The starting design is an 83-residue minibinder, modelled against a coenzyme PQQ synthesis D family protein from Paenibacillus. The target sequence may represent just one domain. All structures and outcomes here are computed: each verdict rests on how a predicted interface scores, not on an experiment.

Target: MKYEKNHFVQLRVISGKTYAVHNNDVYLFDEVEEAIWKLIDSDTTEEQIATIISNKYQVPFEEVHQDVREYLTELFHANMIEKVN

Starting design: QIFRIRFFAEDLEILRRVAERLQREAERMREEGEEGGERFALLRLLTDEELRIFSRYLDQFEEHGLSISEFLEIVKAVLAQQQ

Predicted starting complex, target first:
């Protein structure tokens, strides 16, 4: 599955913490979530994201892939990302 | 799980004014050499209505360790996006 970022989501860094602002909602990213967010691109699959995250944090691919899929699904339901055909 | 703060639109302008006032009072107390600028002591400066509105968000501030200055910047960011 491929996604692209909603162009109306704005990132702000406040006191070293990254926030995503969309309408009246503010989302706090932890380190791993921010890393995933940076990788979301219309040419990048969830498997490719999971591979990069798995290598970066030295966590088994299958565990990371499940977590990435769940997180991307949550972002999609929050309208922060959209599906790409 | 995604952590989210959802702001009610009717609260935003009051939250901005409250945060700005608390930030200015904290700055003034520091400049005048007063060491009693505890966050909770500053909440005594709010009217009952302001405190009621502010308290809707207080647990989320505490959970994430947000300062009044950080909260003000977040409220300003939300307000700016509603242009």
């Amino acid at each position: 599955m491929k996604y692209e970022k909603n162009h109306f989501v704005q990132l702000r860094v406040i006191s070293g913490k990254t926030y995503a602002v969309h309408n009246n909602d503010v989302y706090l990213f932890d380190e791993v979530e921010e890393a995933i967010w940076k990788l979301i691109d219309s040419d990048t699959t969830e498997e490719q994201i999971a591979t990069i995250i798995s290598n970066k944090y030295q966590v088994p691919f299958e565990e990371v892939h499940q977590d990435v899929r769940e997180y991307l699904t949550e972002l999609f339901h929050a309208n922060m990302i959209e599906k790409v055909n | 799980q995604i952590f989210r703060i959802r702001f009610f639109a009717e609260d935003l302008e009051i939250l901005r004014r409250v945060a700005e006032r608390l930030q200015r009072e904290a700055e003034r107390m520091r400049e005048e050499g007063e060491e009693g600028g505890e966050r909770f002591a500053l909440l005594r400066l709010l009217t009952d209505e302001e405190l009621r509105i502010f308290s809707r968000y207080l647990d989320q501030f505490e959970e994430h360790g947000l300062s009044i200055s950080e909260f003000l910047e977040i409220v300003k960011a939300v307000l700016a996006q509603q242009q």

The binder lays its first strand along the edge of a target sheet, with Phe3, Ile5 and Phe7 making backbone hydrogen bonds to the target's Leu28, Val26 and Asn24. At one end of this pairing, binder Ile2 nestles against the target's Tyr27, Tyr71, Glu74 and Leu75. The binder's fourth helix crosses the face of the sheet, running from target Ile14 and Ser15 toward the loop holding Asn23 and Asn24.

Each step edits the current lead, which begins as this design.

## Step 1: Arg4 and Gln82

Arg4→Glu changes a binder strand residue that lies against the target's Asp25 and Tyr27. Gln82→Glu changes the end of the fourth helix, which hydrogen-bonds to target Asn24.

The predicted effect is negative, and the lead stays. Glu4 hydrogen-bonds to Tyr27 but brings its negative charge close to Asp25, while Glu82 only grazes Asn24. Either the repulsion or the lost bond could be responsible.

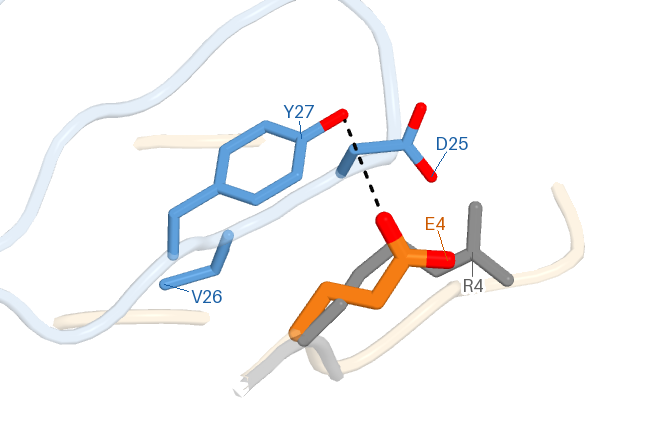
Arg4→Glu beside target Asp25, Val26 and Tyr27, with the old side chain in gray, the new one in orange and the target's residues in blue. Dashes in these pictures mark polar contacts in a single prediction; a bond that most other predictions lack is treated as absent in the text.

## Step 2: Leu22 and Gly65

Leu22→Met alters a first-helix residue with no lasting target contact. Gly65→Asn alters a loop residue that brushes target Lys17.

The score is essentially unchanged, so neither edit is kept. Met22 stays clear of the target, and Asn65 hydrogen-bonds to Lys17 through its backbone, something that requires no particular side chain.

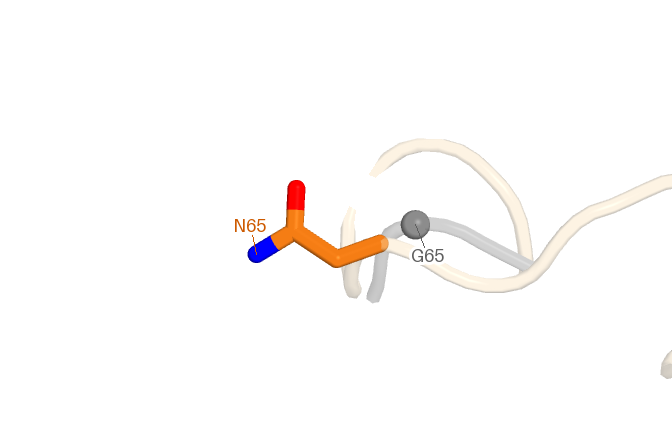
Gly65→Asn, with no target residue near enough to be drawn.

## Step 3: Ile5 and Glu70

Ile5→Leu sits in the strand, where the backbone pairs with target Val26. Glu70→Lys reverses the charge of a helix residue that touches target Ile14 and hydrogen-bonds to Ser15.

This variant is far inferior by the score and is dropped. The model cannot place it with confidence, leaving no contacts to read. Leucine favors strands less than isoleucine does, and lysine may be unwelcome near target Lys17, but both explanations are guesses.

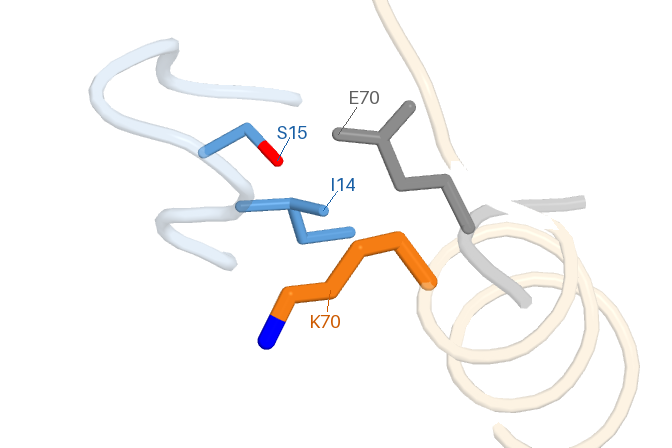
Glu70→Lys with target Ile14 and Ser15.

## Step 4: Phe7, Glu73 and Val78

Binder Phe7 bonds through its backbone to target Asn24 and leans on Val26. Glu73 rests on target Ile14, and Val78 skims Val21, Asn23, Asn24 and Val26. The edits are Phe7→Thr, Glu73→Tyr and Val78→Lys.

The predicted effect is strongly negative, with no reliable binding arrangement, and the lead holds. Removing a large nonpolar side chain and adding a charge, both near Val26, may disrupt the packing there.

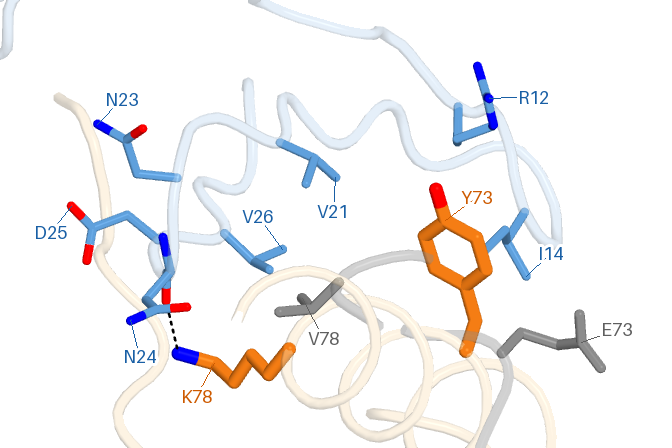
Val78→Lys and Glu73→Tyr among target Arg12, Ile14, Val21, Asn24 and Val26.

## Step 5: Gln1 and Ala77

Gln1→Val changes the binder's first residue, which hardly reaches target Glu33 and Glu74. Ala77→Ser adds a hydroxyl where the fourth helix meets target Arg12.

The predicted effect is neutral, and the lead is unchanged. Val1 remains peripheral, while Ser77 trades the Arg12 contact for a hydrogen bond to target Tyr19. A small polar side chain appears to fit here.

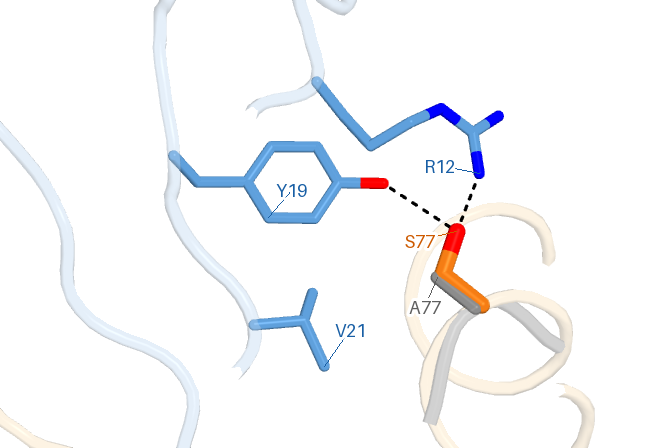
Ala77→Ser near target Arg12, Tyr19 and Val21.

## Step 6: Phe7 and Ala9

Phe7→His swaps the ring that leans on target Val26 for a more polar one. Ala9→Thr enlarges a first-helix residue in faint contact with target Asn24.

By the score the pair is much inferior, and it is discarded. Again the binder finds no dependable position. Both polar replacements for Phe7 have accompanied this kind of collapse, suggesting a need for nonpolar bulk, though neither was tested alone.

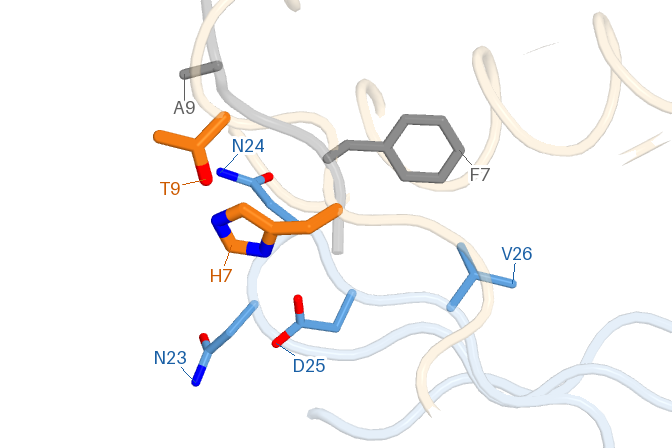
Phe7→His and Ala9→Thr beside target Asn23, Asn24, Asp25 and Val26.

## Step 7: Phe8, Leu66 and Gln82

The binder's Phe8 has no regular target partner, its Leu66 lies on target Tyr19, and its Gln82 hydrogen-bonds to target Asn24. The edits are Phe8→Leu, Leu66→Ile and Gln82→Asn.

The predicted effect is positive, and all three enter the new lead. Leu8 stays off the interface, but Ile66 touches Lys17 as well as Tyr19. Asn82 keeps the Asn24 bond and adds one to the backbone of Asn23.

Elsewhere, binder Leu12 meets target Asn24, Phe61 meets target Val26, and Glu70 forms a salt bridge with Lys17. The fit may be closer at both ends of the fourth helix, though no single edit can claim the gain.

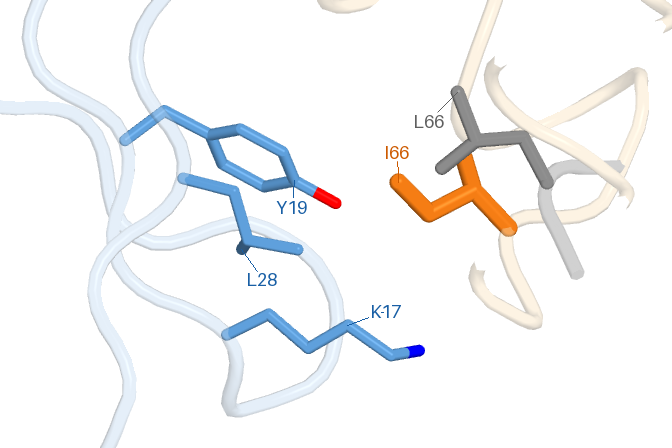
Leu66→Ile with target Lys17, Tyr19 and Leu28.

## Step 8: Arg4 and Leu12

Arg4→Gly removes the side chain lying along target Asp25 and Tyr27. Leu12→Val shortens the one touching target Asn24.

The result is inferior by the score, so the lead stands. Both smaller residues make only glancing contact, and binder Phe61 leaves Val26. Together with step 1, this suggests that arginine's reach and charge suit the spot beside Asp25. Glycine may also loosen the strand.

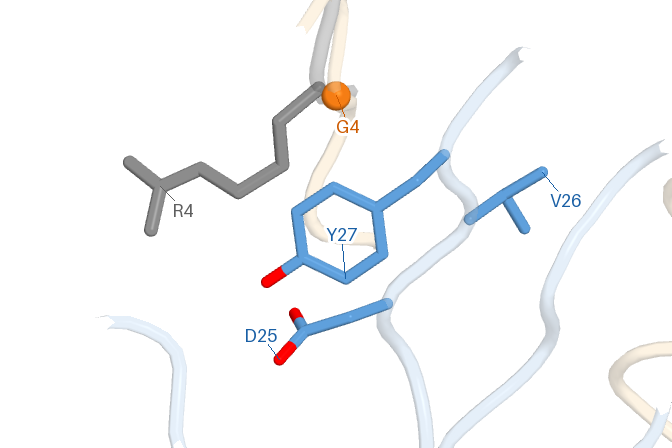
Arg4→Gly opposite target Asp25, Val26 and Tyr27.

## Step 9: Gln1, Glu73 and Gln81

Gln1→Arg is at the interface's fringe, and Glu73→Phe is over target Ile14. Gln81→Leu replaces an amide that hydrogen-bonds to the backbone of target Phe8 and Val21 and touches Gln10.

The edits have a negative predicted effect and are set aside. Arg1 and Phe73 gain no new partners. Leu81 still contacts Gln10 and Val21, but its hydrocarbon side chain cannot make the hydrogen bonds, which is the likeliest cost.

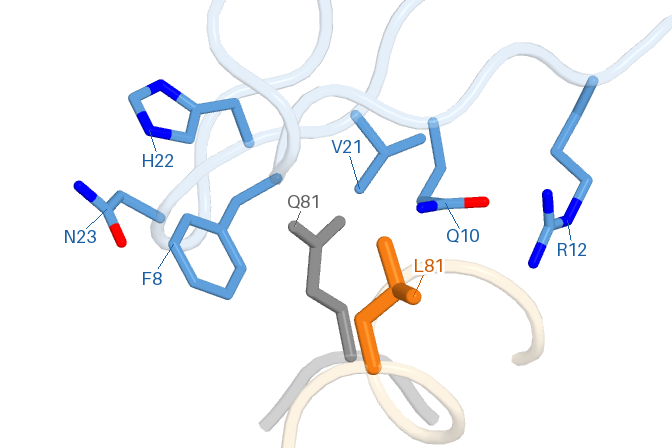
Gln81→Leu amid target Phe8, Gln10, Val21, His22 and Asn23.

## Step 10: Phe7 and Glu70

Phe7→Leu puts a smaller nonpolar group by target Val26. Glu70→Asp shortens the acid that touches target Ile14, hydrogen-bonds to Ser15 and pairs with Lys17.

The score comes out about level, and the lead carries on without them. Leu7 loses the Val26 contact but keeps its backbone bonds to Asn24. Asp70 gives up the salt bridge while retaining Ile14 and the Ser15 bond, so that bridge seems dispensable.

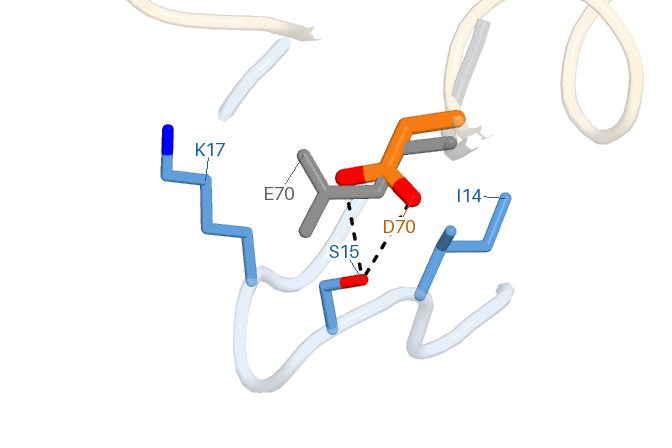
Glu70→Asp by target Ile14, Ser15 and Lys17.

## Step 11: Glu73 and Ile74

Both binder residues contact target Ile14, and Ile74 also covers Tyr19 and Val26. The edits are Glu73→Leu and Ile74→Pro.

A large negative effect is predicted, and the pair is rejected. Leu73 still touches Ile14, but Pro74 no longer reaches Val26, and binder Ala77 parts from target Arg12. Proline lacks the backbone NH that a helix relies on, so it probably distorts this contact surface.

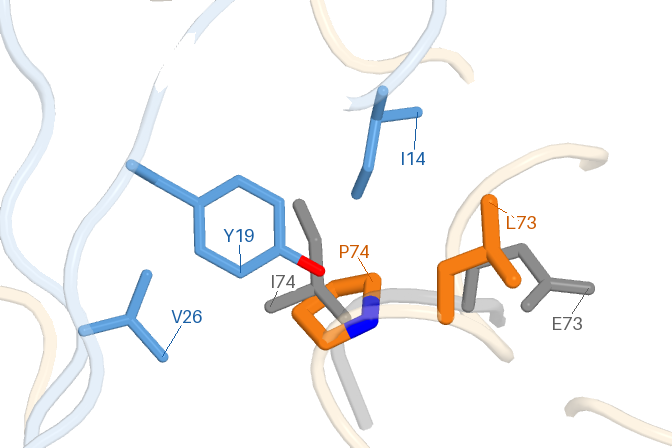
Ile74→Pro and Glu73→Leu over target Ile14, Tyr19 and Val26.

## Step 12: Phe61 and Asn82

Phe61→Tyr adds a hydroxyl to a third-helix ring touching target Val26. Asn82→Thr replaces the amide bonded to target Asn23 and Asn24.

The score ranks this variant as inferior, leaving the lead in place. Tyr61 preserves the Val26 contact, whereas Thr82 loses both hydrogen bonds. As in step 1, the target loop seems to prefer an amide.

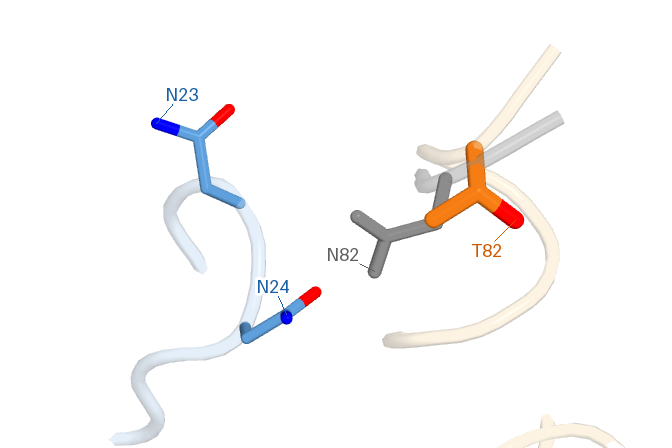
Asn82→Thr next to target Asn23 and Asn24.

## Step 13: Arg6 and Glu70

Arg6→Met removes the strand's salt bridge to target Asp25. Glu70→Met removes the acid that engages target Ser15 and Lys17.

The predicted effect is sharply negative, and neither edit survives. No trustworthy arrangement emerges. Methionine offers length without charge, so two separate polar anchors are probably lost at once.

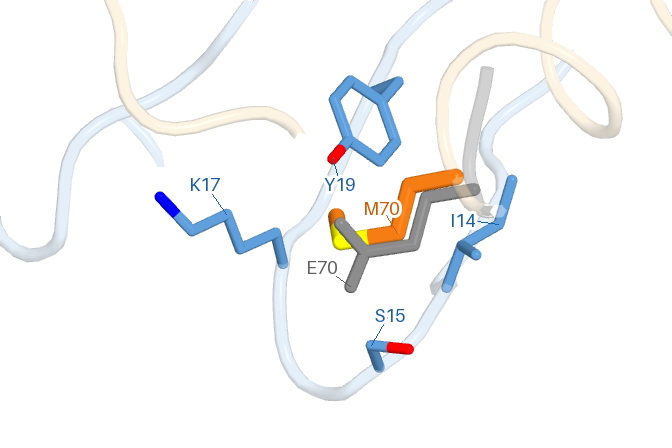
Glu70→Met near target Ile14, Ser15, Lys17 and Tyr19.

## Step 14: Ile5, Ala77 and Val78

Ile5→Tyr, Ala77→Trp and Val78→Tyr introduce aromatic rings. The old residues pair with target Val26, touch Arg12 and skim the region around Asn24, respectively.

The design is greatly inferior by the score and goes no further. Tyr5 keeps the strand pairing, Trp77 spreads across target Gln10 to Arg12 and Tyr19 to Val21, and Tyr78 bonds to the Asn24 backbone. However, binder Leu12 and Phe61 lose their contacts, and Phe7 loses a bond. The added bulk may wedge the surfaces apart, so more contact need not mean a better fit.

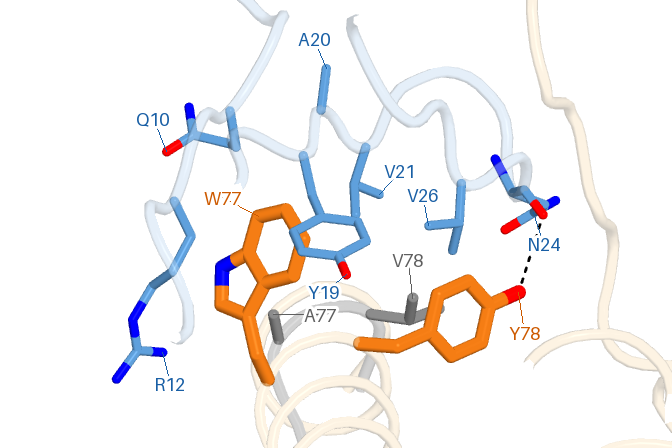
Ala77→Trp and Val78→Tyr against target Gln10, Arg12, Tyr19, Val21, Asn24 and Val26.

## Step 15: Gln1 and Phe71

Gln1→Ser shortens the residue hovering near target Glu33 and Glu74. Phe71→Met changes a fourth-helix residue with no persistent target contact.

This pair is superior by the score and is carried into the current lead. Neither new side chain gains a partner. Binder Gly65 bonds to target Lys17 and Val78 settles on Asn24, while Leu12 and Phe61 lose their contacts and Phe7 loses a bond. These mixed shifts do not explain the gain.

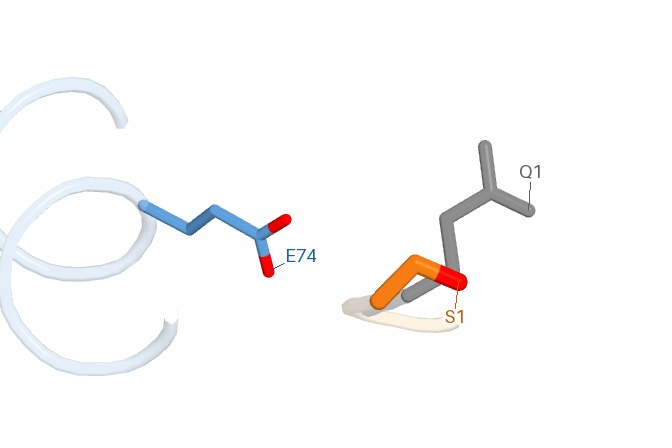
Gln1→Ser near target Glu74.

## Step 16: Phe7 and Asn82

Phe7→Leu shrinks the side chain now touching target Asn24 and Val26. Asn82→Asp turns the amide bonded to Asn24 into an acid.

Here the predicted effect is heavily negative, and the lead is retained. Leu7 keeps its backbone pairing but loses its packing, Asp82 scarcely meets Asn24, and binder His64 leaves target Leu28. Because Leu7 was tolerated in step 10, albeit in a different background, suspicion falls on Asp82, whose side chain cannot donate a hydrogen bond.

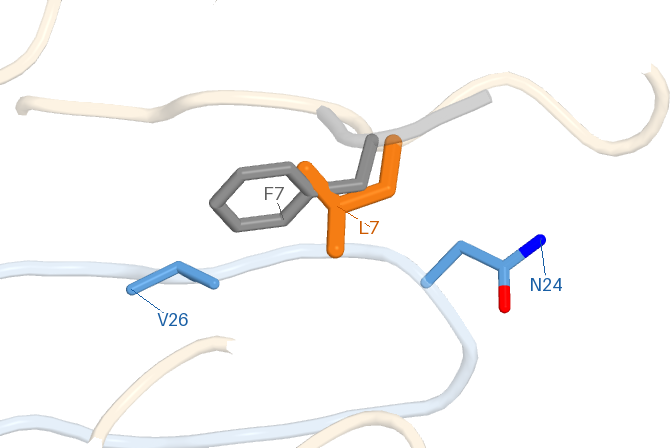
Phe7→Leu with target Asn24 and Val26.

## Step 17: Ile66, Ala77 and Val78

In the current lead, Ile66 lightly touches target Lys17 and Tyr19, Ala77 meets Arg12, and Val78 meets Asn24. The edits are Ile66→Ala, Ala77→Gly and Val78→Ile.

The trio proves far inferior by the score and is not kept. Ala66 and Gly77 make only faint contact, Ile78 shifts to Val26, and binder Gln81 loses its bonds to the target backbone at Phe8 and Val21. Glycine may weaken the helix, or the larger Ile78 may nudge it out of position.

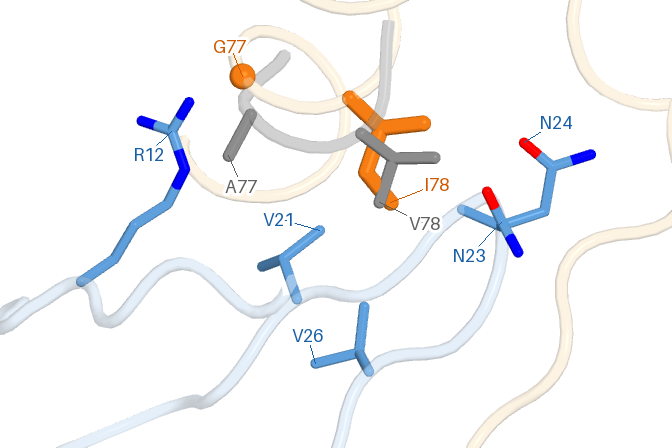
Val78→Ile and Ala77→Gly facing target Arg12, Val21, Asn24 and Val26.

## Step 18: Ile2 and Glu70

Ile2→Met changes the residue tucked against target Tyr27, Tyr71, Glu74 and Leu75. Glu70→Asp shortens the acid beside target Ile14, Ser15 and Lys17.

The predicted effect is positive, and both edits are kept. Met2 touches the same residues, though a backbone bond to Glu74 disappears. Asp70 holds Ile14 and Ser15 without the salt bridge, and binder Gln81 gains a bond to the Asn23 backbone while leaving Gln10. Flexible methionine may fit this mostly nonpolar site better, but it was never tested alone.

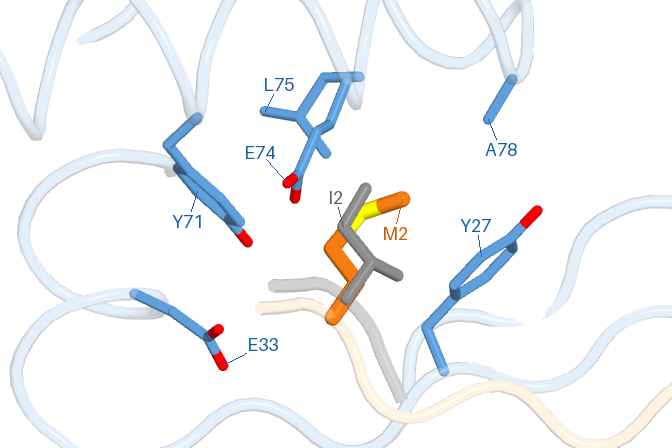
Ile2→Met among target Tyr27, Tyr71, Glu74 and Leu75.

## What the target favors

The best design comes from step 18. It carries Gln1→Ser, Ile2→Met, Phe8→Leu, Leu66→Ile, Glu70→Asp, Phe71→Met and Gln82→Asn. It is far superior to the start by the score, and its interface is predicted with confidence.

Final design: SMFRIRFLAEDLEILRRVAERLQREAERMREEGEEGGERFALLRLLTDEELRIFSRYLDQFEEHGISISDMLEIVKAVLAQNQ

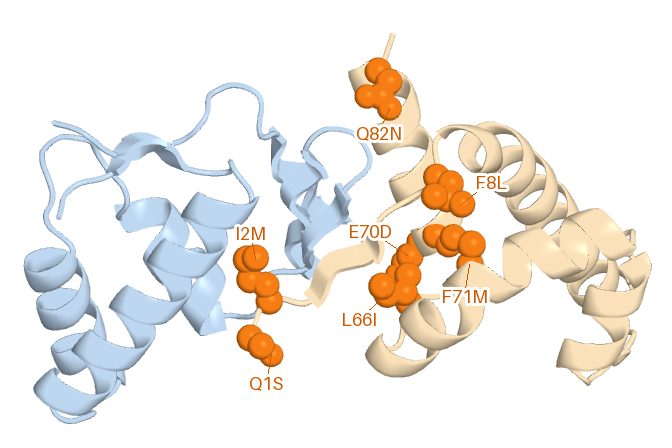
The final complex, with the target in pale blue, the binder in pale orange and the side chains that differ from the start as orange spheres.

The predictions favor a binder strand paired with the target from Asn24 to Leu28, with isoleucine retained at 5 and arginines at 4 and 6 beside target Asp25. Flanking it, they favor methionine or isoleucine at 2, against target Tyr27, Tyr71 and Leu75, and a large nonpolar residue such as phenylalanine at 7.

Across the sheet, the favored binder has Ile66 and Ile74 on target Tyr19, an acid at 70 bonding to Ser15, alanine or serine at 77, and valine at 78. Amides at 81 and 82 supply hydrogen bonds to the target backbone and Asn24.

Since the edits came in groups, the warnings are inferences. The predictions argue against acids at 4 or 82, polar residues at 7, and losing the charges at 6 and 70 or the amide at 81. They also discourage proline or glycine in the contacting helix and extra bulk at 77 and 78, where it lies close against the target.